Fitting a helical minibinder to a UPF0178 protein

The site we are looking at poses a mixed chemical problem: its helices display leucines, alanines and a methionine right beside aspartates and arginines. A binder must cover the greasy patches without stranding the charges. Our target is UPF0178 protein BM613_11130 from Sulfoacidibacillus, and our binder has 91 residues. Every structure and outcome here is a model's prediction, plausible but untested by experiment.

Target sequence: MRIWVDADACPRGALAIIKEQAMLHGIEITTVSNYNHDLQGSNHLTVDASAQAADMAIVSRMIKGDLVITQDYGLAALALARQGMAISPMGQEFTPQNIDHLLTMRAINAKVRRSSKHAKIRGPSARTREDDLNFQHTLIEVLLRMKSAD

Starting binder: MNAIEQLRELEEVLDSDPDAEYLRERYSEFFDFFAGQLSSGDYDDDEDLRSRLRFLIAFLAKFEDDPTPPSDEFIEVFRSQIESLKERLSQ

The predicted pose of the binder on its target:
């Protein structure tokens, strides 16, 4: 079992937490980034610059019970369909139910943007220390489940 | 148009070589349709079918997020998901 990190969108604070916790739990990490983005790590996969290359590299290589760290709920949905787990760097665990909700909200927001020149989707706030603590808490809980499911 | 007919149209779009703007608009329309299918309640009792729809919808979402043409590998996985979903809906 291993942790897959979508490193192109993973904050440095979250990556540090992932590295520390994976070492403590004896779990391998593979970071994945596109051609124009290198990250230091023990295991790294550099992929083409296409937006889907990282997603495909993770989805094609992951096995049941692997964990994916991503802000992209599309990749999270793909990971869940492969019987893996997914969490965001903000500390949200993705489940089938909340993924269904997020995909529905994406469709609604896309329709609003196409039908209105005023519609805007507010981006995420700057990352805080509370975000780091929330992420760490969620990550530890998931890692304990990964080890006990073995 | 029913879900099987939508899947056949999606296959036709994949088999064509449209410009990127047309492709993005068509994928957005398919995304809206299949996201609606997932939320409809019609498939609530079949988690395998819901999982397949979720996978398809997630693939469609990736096209809308990125105007870059998808890779051949991504497209082949996508075709396989479409075919699998058509088989399940036809049972």
């Amino acid at each position: 079992m291993r942790i897959w990190v979508d490193a192109d969108a993973c904050p440095r604070g979250a990556l540090a937490i992932i590295k520390e916790q994976a070492m403590l739990h004896g779990i391998e990490i593979t970071t994945v980034s596109n051609y124009n983005h290198d990250l230091q790590g023990s295991n790294h996969l550099t992929v083409d610059a296409s937006a889907q290359a990282a997603d495909m590299a993770i989805v094609s290589r992951m096995i049941k019970g692997d964990l994916v760290i991503t802000q992209d709920y599309g990749l999270a949905a793909l990971a869940l369909a492969r019987q893996g787990m997914a969490i965001s760097p903000m500390g949200q665990e993705f489940t089938p139910q909340n993924i269904d909700h997020l995909l529905t909200m994406r469709a609604i927001n896309a329709k609003v943007r196409r039908s209105s020149k005023h519609a805007k989707i507010r981006g995420p706030s700057a990352r805080t220390r509370e975000d780091d603590l929330n992420f760490q808490h969620t990550l530890i809980e998931v890692l304990l489940r990964m080890k006990s499911a073995d | 148009m029913n879900a099987i007919e939508q899947l056949r149209e999606l296959e036709e779009v994949l088999d064509s070589d449209p410009d990127a703007e047309y492709l993005r608009e068509r994928y957005s329309e398919f995304f809206d349709f299949f996201a609606g299918q997932l939320s409809s309640g019609d498939y609530d009792d079949d988690e395998d079918l819901r999982s397949r729809l979720r996978f398809l919808i997630a693939f469609l979402a990736k096209f809308e997020d990125d105007p870059t043409p998808p890779s051949d590998e991504f497209i082949e996985v996508f075709r396989s998901q479409i075919e699998s979903l058509k088989e399940r809906l036809s049972q």

Substitutions are always in the binder, and each design is built on and compared with the incumbent, the best so far.

We begin with Ala61 to Asn in helix 3 and Phe74 to Gln in helix 4. The design ranks lower. Originally these residues rest on the target's Arg106 and Met56, respectively; now the model cannot place the binder reliably. Polar amides may suit those contacts poorly.

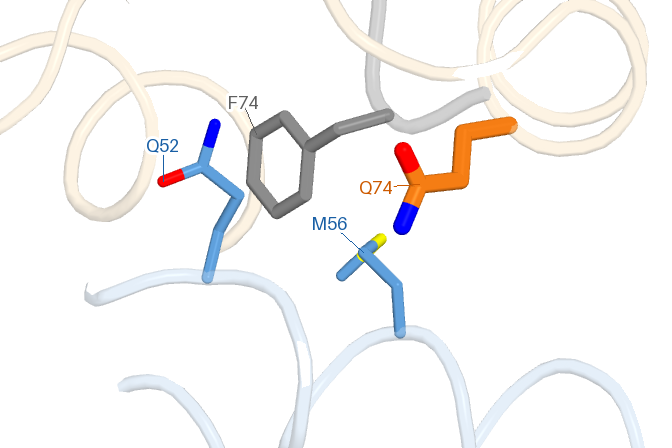
Phe74 to Gln near Gln52 and Met56, with the old side chain gray, the new one orange and target residues blue. Only one of the repeated predictions is pictured each time, with dashes for its possible hydrogen bonds; the text counts only contacts that most of the models share.

Phe55 to Met with Ile57 to Tyr, both in helix 3, gives a poorer predicted binder. In the incumbent, Phe55 spans the target's Val59, Leu78, Ala81 and Arg82, while Ile57 meets its Leu103. No dependable arrangement emerges to show which change matters.

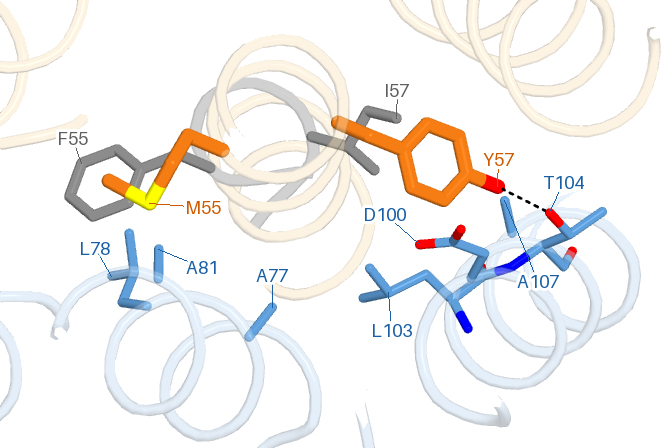
Phe55 to Met and Ile57 to Tyr, with target Leu78, Ala81 and Leu103.

Pairing Phe55 to Met with Glu64 to Tyr is computed to be unfavorable. Tyrosine cannot reproduce Glu64's salt bridges to target Arg106 and Arg114, and the placement is again uncertain. The shared methionine casts suspicion on losing the ring at 55, without proving it.

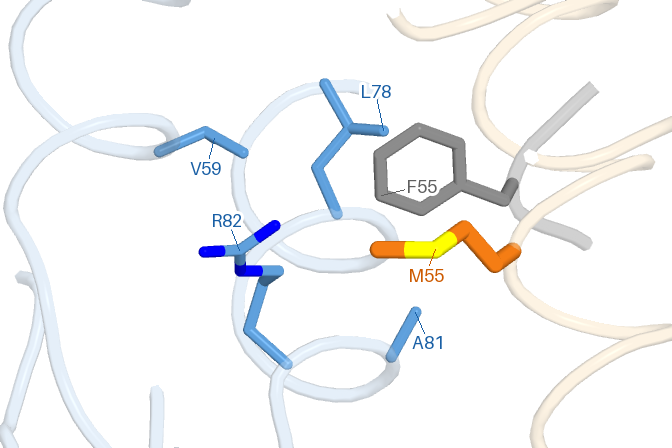
Phe55 to Met, with target Val59, Leu78, Ala81 and Arg82.

With Gly36 to Glu, Arg54 to Tyr and Lys62 to Arg, the modelled interface deteriorates. Gly36 has no regular partner, but Arg54 pairs with target Asp100, and Lys62 with target Asp55 and Asp72. Disturbing those pairs may be costly, though the complex is too uncertain to tell.

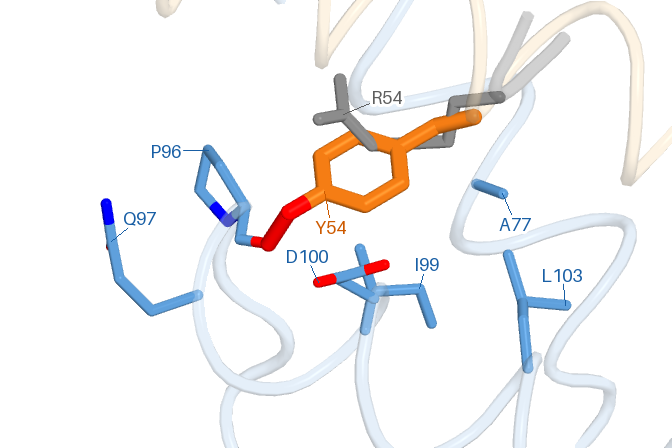
Arg54 to Tyr, with target Pro96, Ile99 and Asp100.

Next, in helix 2, come Asp32 to Gln and Ala35 to Val. Together they are predicted to boost binding greatly. Position 32 trades a salt bridge with target Arg114 for packing on target Ala107 and a hydrogen bond to its backbone. Valine settles against the same alanine, which Ala35 only grazed. Closer coverage of this small residue plausibly explains the gain, and this design becomes the incumbent.

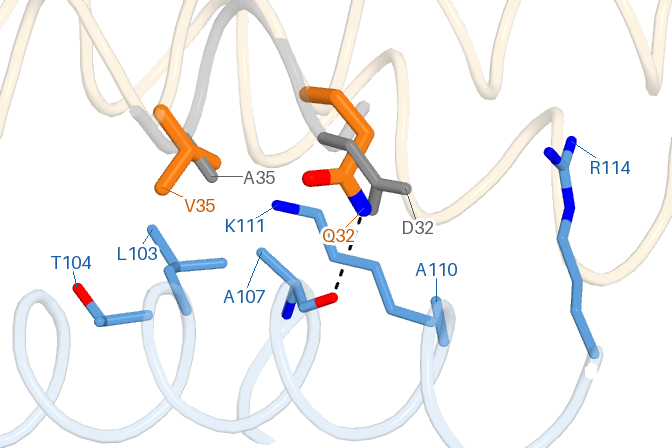
Asp32 to Gln and Ala35 to Val, with target Ala107 and Arg114.

Gln32 to Lys, with Pro67 to Ala in a loop, ranks far lower. Lysine gives up glutamine's hold on target Ala107 and finds no lasting replacement, while Phe55 loses target Arg82. Position 67 makes no steady contact either way, although removing proline could loosen the loop.

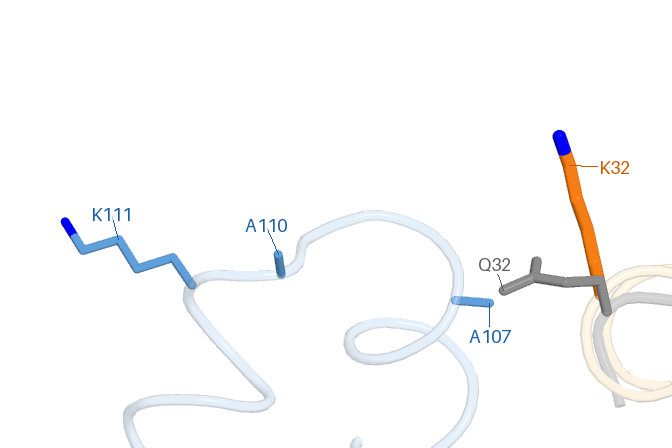
Gln32 to Lys, with target Ala107, Ala110 and Lys111.

Gln32 to Trp and Ile57 to Val make a much poorer predicted binder. The model offers no trustworthy complex. Tryptophan may be awkward against target Ala107, or the shorter valine may fall short of target Leu103.

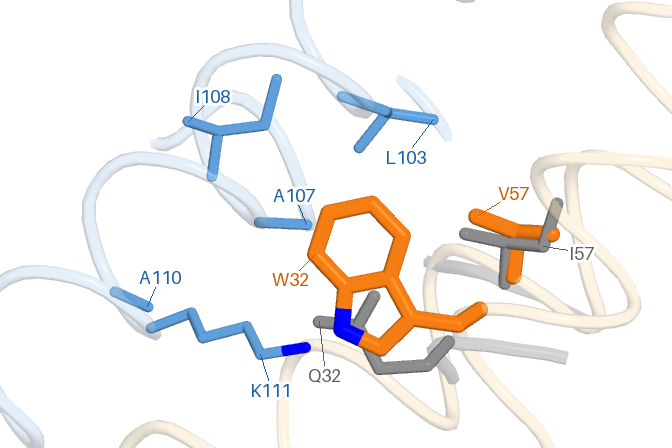
Gln32 to Trp and Ile57 to Val, with target Leu103 and Ala107.

Ala58 to Met in helix 3, with Asp66 to Leu in the following loop, is predicted to diminish binding. Methionine reaches the target's Tyr73, Gly74 and Leu103 and keeps Ala77, but leaves Leu78. Leucine cannot make aspartate's hydrogen bond to the backbone of target Ala51, and Phe55 loses target Arg82. Touching more residues need not mean fitting better.

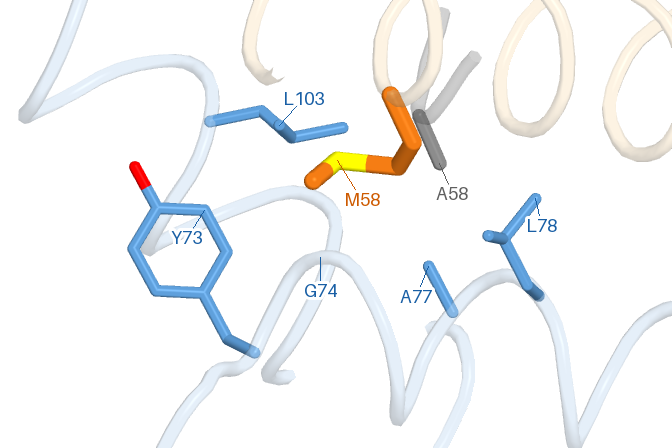
Ala58 to Met, with target Tyr73, Gly74, Ala77, Leu78 and Leu103.

With Ser51 to Asn, Ala61 to Met and Val77 to Ile, the modelled interface improves. Met61 lacks alanine's backbone hydrogen bond to target Arg106, but still lies against that residue and extends to the target's Tyr73 and Leu103. Ile77, in helix 4, reaches target Met56, while Asn51 remains peripheral. Added nonpolar contact is a likely reason, and all three substitutions carry forward.

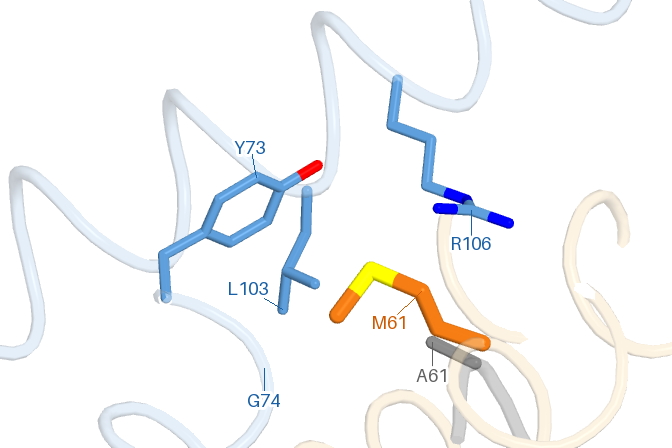
Ala61 to Met, with target Tyr73, Leu103 and Arg106.

Gln32 to Glu with Lys62 to Phe is computed to be strongly unfavorable. Glutamate restores the salt bridge to target Arg114 but abandons target Ala107. Phenylalanine lies against the target's Gln52, Asp55 and Leu78, probably leaving Asp55 and Asp72 poorly compensated without lysine's charge.

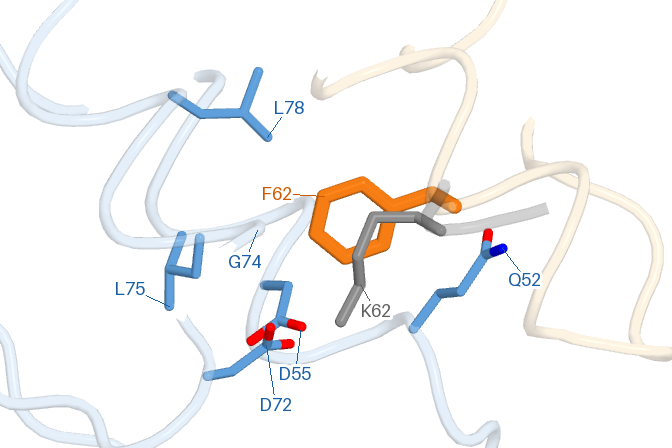
Lys62 to Phe, with target Gln52, Asp55, Asp72 and Leu78.

Phe59 to Met and Lys62 to Gln, both in helix 3, leave predicted binding about level. Methionine engages the target's Met56 and Leu78, where the ring only brushed Leu78. Glutamine replaces lysine's salt bridges with a hydrogen bond to target Asp55. A gain and a loss may cancel; the incumbent stays.

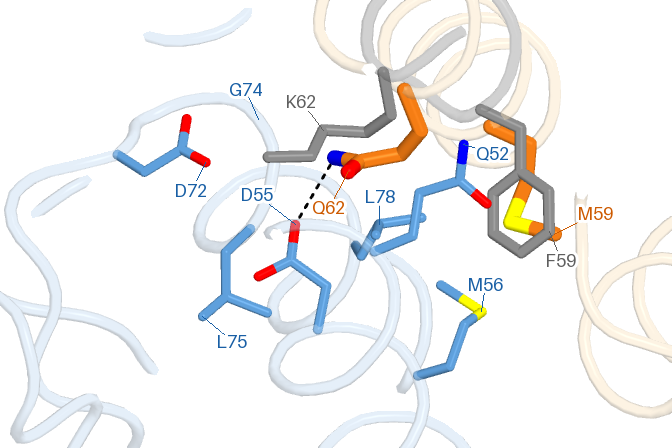
Lys62 to Gln and Phe59 to Met, with target Asp55, Met56, Asp72 and Leu78.

Gln32 to Arg with Phe59 to Met yields a better predicted binder, our new incumbent. Arginine loses the backbone hydrogen bond but, unlike lysine earlier, stays against target Ala107, and Val35 gains the target's Leu103 and Thr104. Met59 again spans target Met56 and Leu78, now with Lys62 retained, though Glu73 and Ile77 slip away from that Met56. Either substitution could supply the benefit.

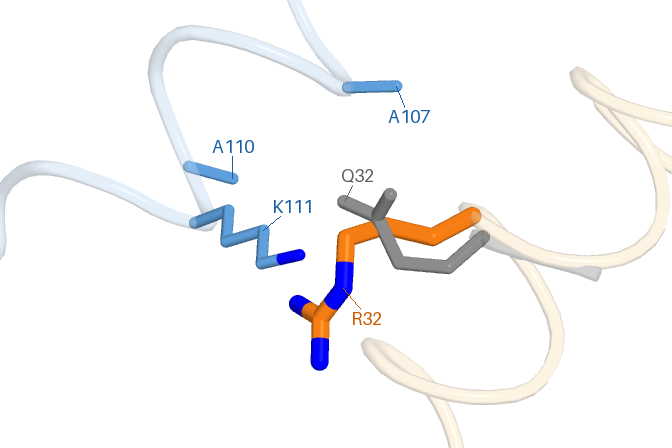
Gln32 to Arg, with target Ala107, Ala110 and Lys111.

Under Glu25 to Gln and Met59 to Lys, the modelled interface deteriorates sharply. Position 25, in helix 2, has no steady partner in either form. Lys59 merely skims the target's Met56 and Leu78, and packing loosens at binder positions 35, 54 and 55. A charge on this greasy patch is the likelier culprit.

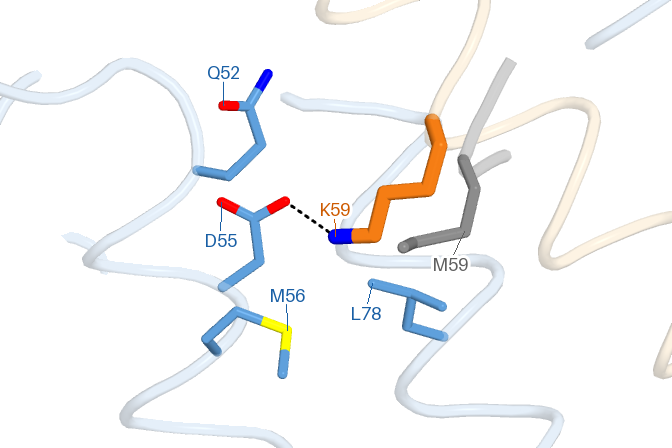
Met59 to Lys, with target Met56 and Leu78.

Phe31 to Leu in helix 2, with Pro70 to Gln in a loop, ranks much lower. The ring covers the target's Leu103, Arg106 and Ala107; leucine keeps only Ala107, and Val35 loses Leu103 too. Position 70 stays marginal to the interface, so I suspect the missing ring, though proline may also support the fold.

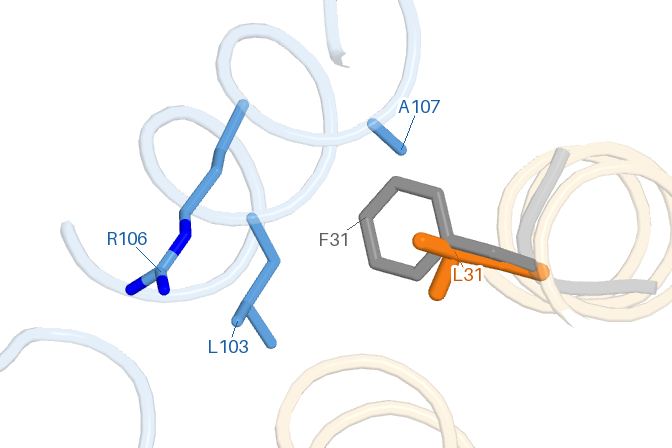
Phe31 to Leu, with target Leu103, Arg106 and Ala107.

Leu38 to Gln, Arg54 to Tyr and Asp66 to Gly are predicted to diminish binding severely. Tyrosine hydrogen-bonds to the target's Asp100 and Pro96 backbone, but forfeits the salt bridge. Gln38 retreats from that Asp100, and Gly66 largely releases the target's Ala51 and Gln52. The new hydrogen bonds apparently cannot repay these losses.

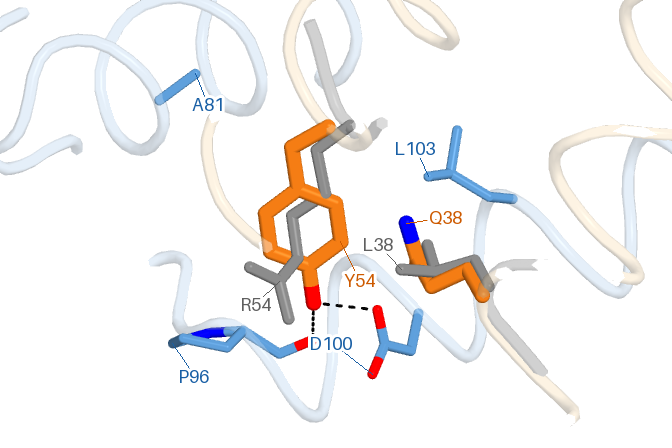
Arg54 to Tyr and Leu38 to Gln, with target Pro96, Asp100 and Leu103.

The combination of Leu60 to Ala, Glu73 to Leu and Ser84 to Glu is computed to be unfavorable. Leu73, in helix 4, rests on target Met56, which glutamate hardly reached. Positions 60 and 84 have no regular target partner, so the contacts do not explain the decline.

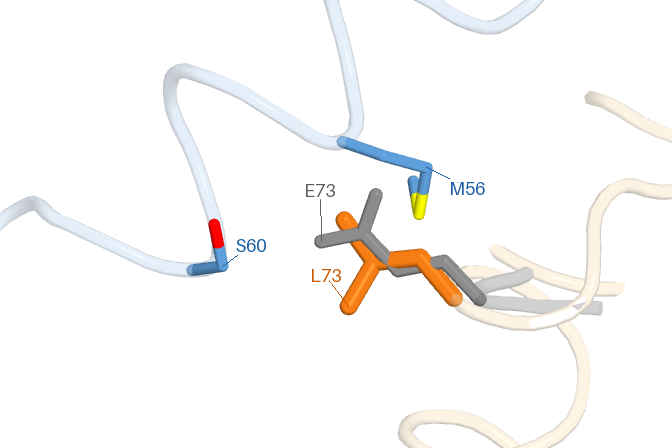
Glu73 to Leu, with target Met56 and Ser60.

Asp46 to Ser with Glu73 to Leu ranks about the same as the incumbent, which stays. Loop position 46 remains out of steady contact, and Leu73 again meets target Met56. This suggests that the preceding decline comes from position 60 or 84, perhaps through the binder's own folding.

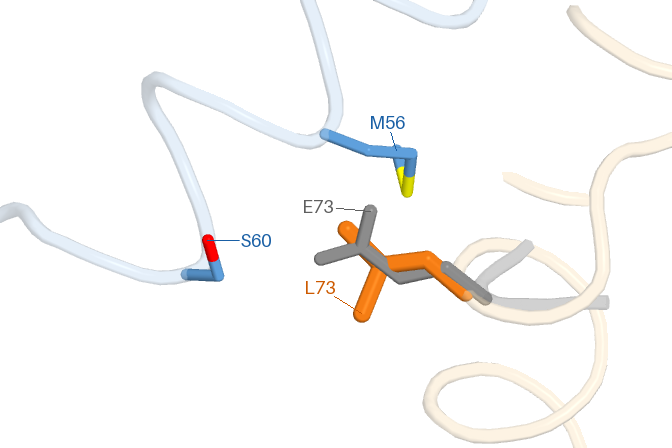
Glu73 to Leu beside target Met56 and Ser60.

The best design overall therefore carries Arg32, Val35, Asn51, Met59, Met61 and Ile77. It is a far better predicted binder than the start, with a confidently modelled interface.

Final binder: MNAIEQLRELEEVLDSDPDAEYLRERYSEFFRFFVGQLSSGDYDDDEDLRNRLRFLIAMLMKFEDDPTPPSDEFIEIFRSQIESLKERLSQ

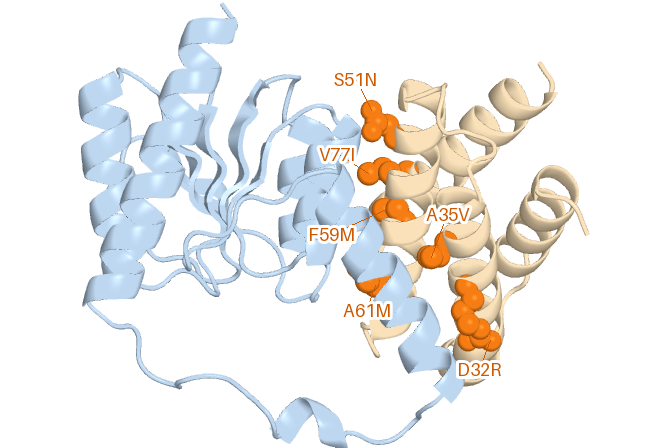
The final complex, with the target pale blue, the binder pale orange and side chains that differ from the start as orange spheres.

So what does this target want? With the caution that no substitution is tested alone, the predictions favor nonpolar coverage of two patches. Around the target's Leu103 and Ala107, that means the binder's aromatic Phe31, compact Val35, Ile57 and long Met61, with Arg or Gln at 32 lying against the alanine. Around the target's Met56 and Leu78, it means the binder's Phe55, small Ala58, flexible Met59 and Phe74.

The predictions also favor complementary charges alongside: binder Arg50 and Arg54 for target Asp100, binder Lys62 for target Asp55 and Asp72, and binder Glu64 and Asp65 for target Arg106. They argue against a charge at binder position 59, losing the rings at 31 or 55, and exchanging these salt bridges for aromatic side chains.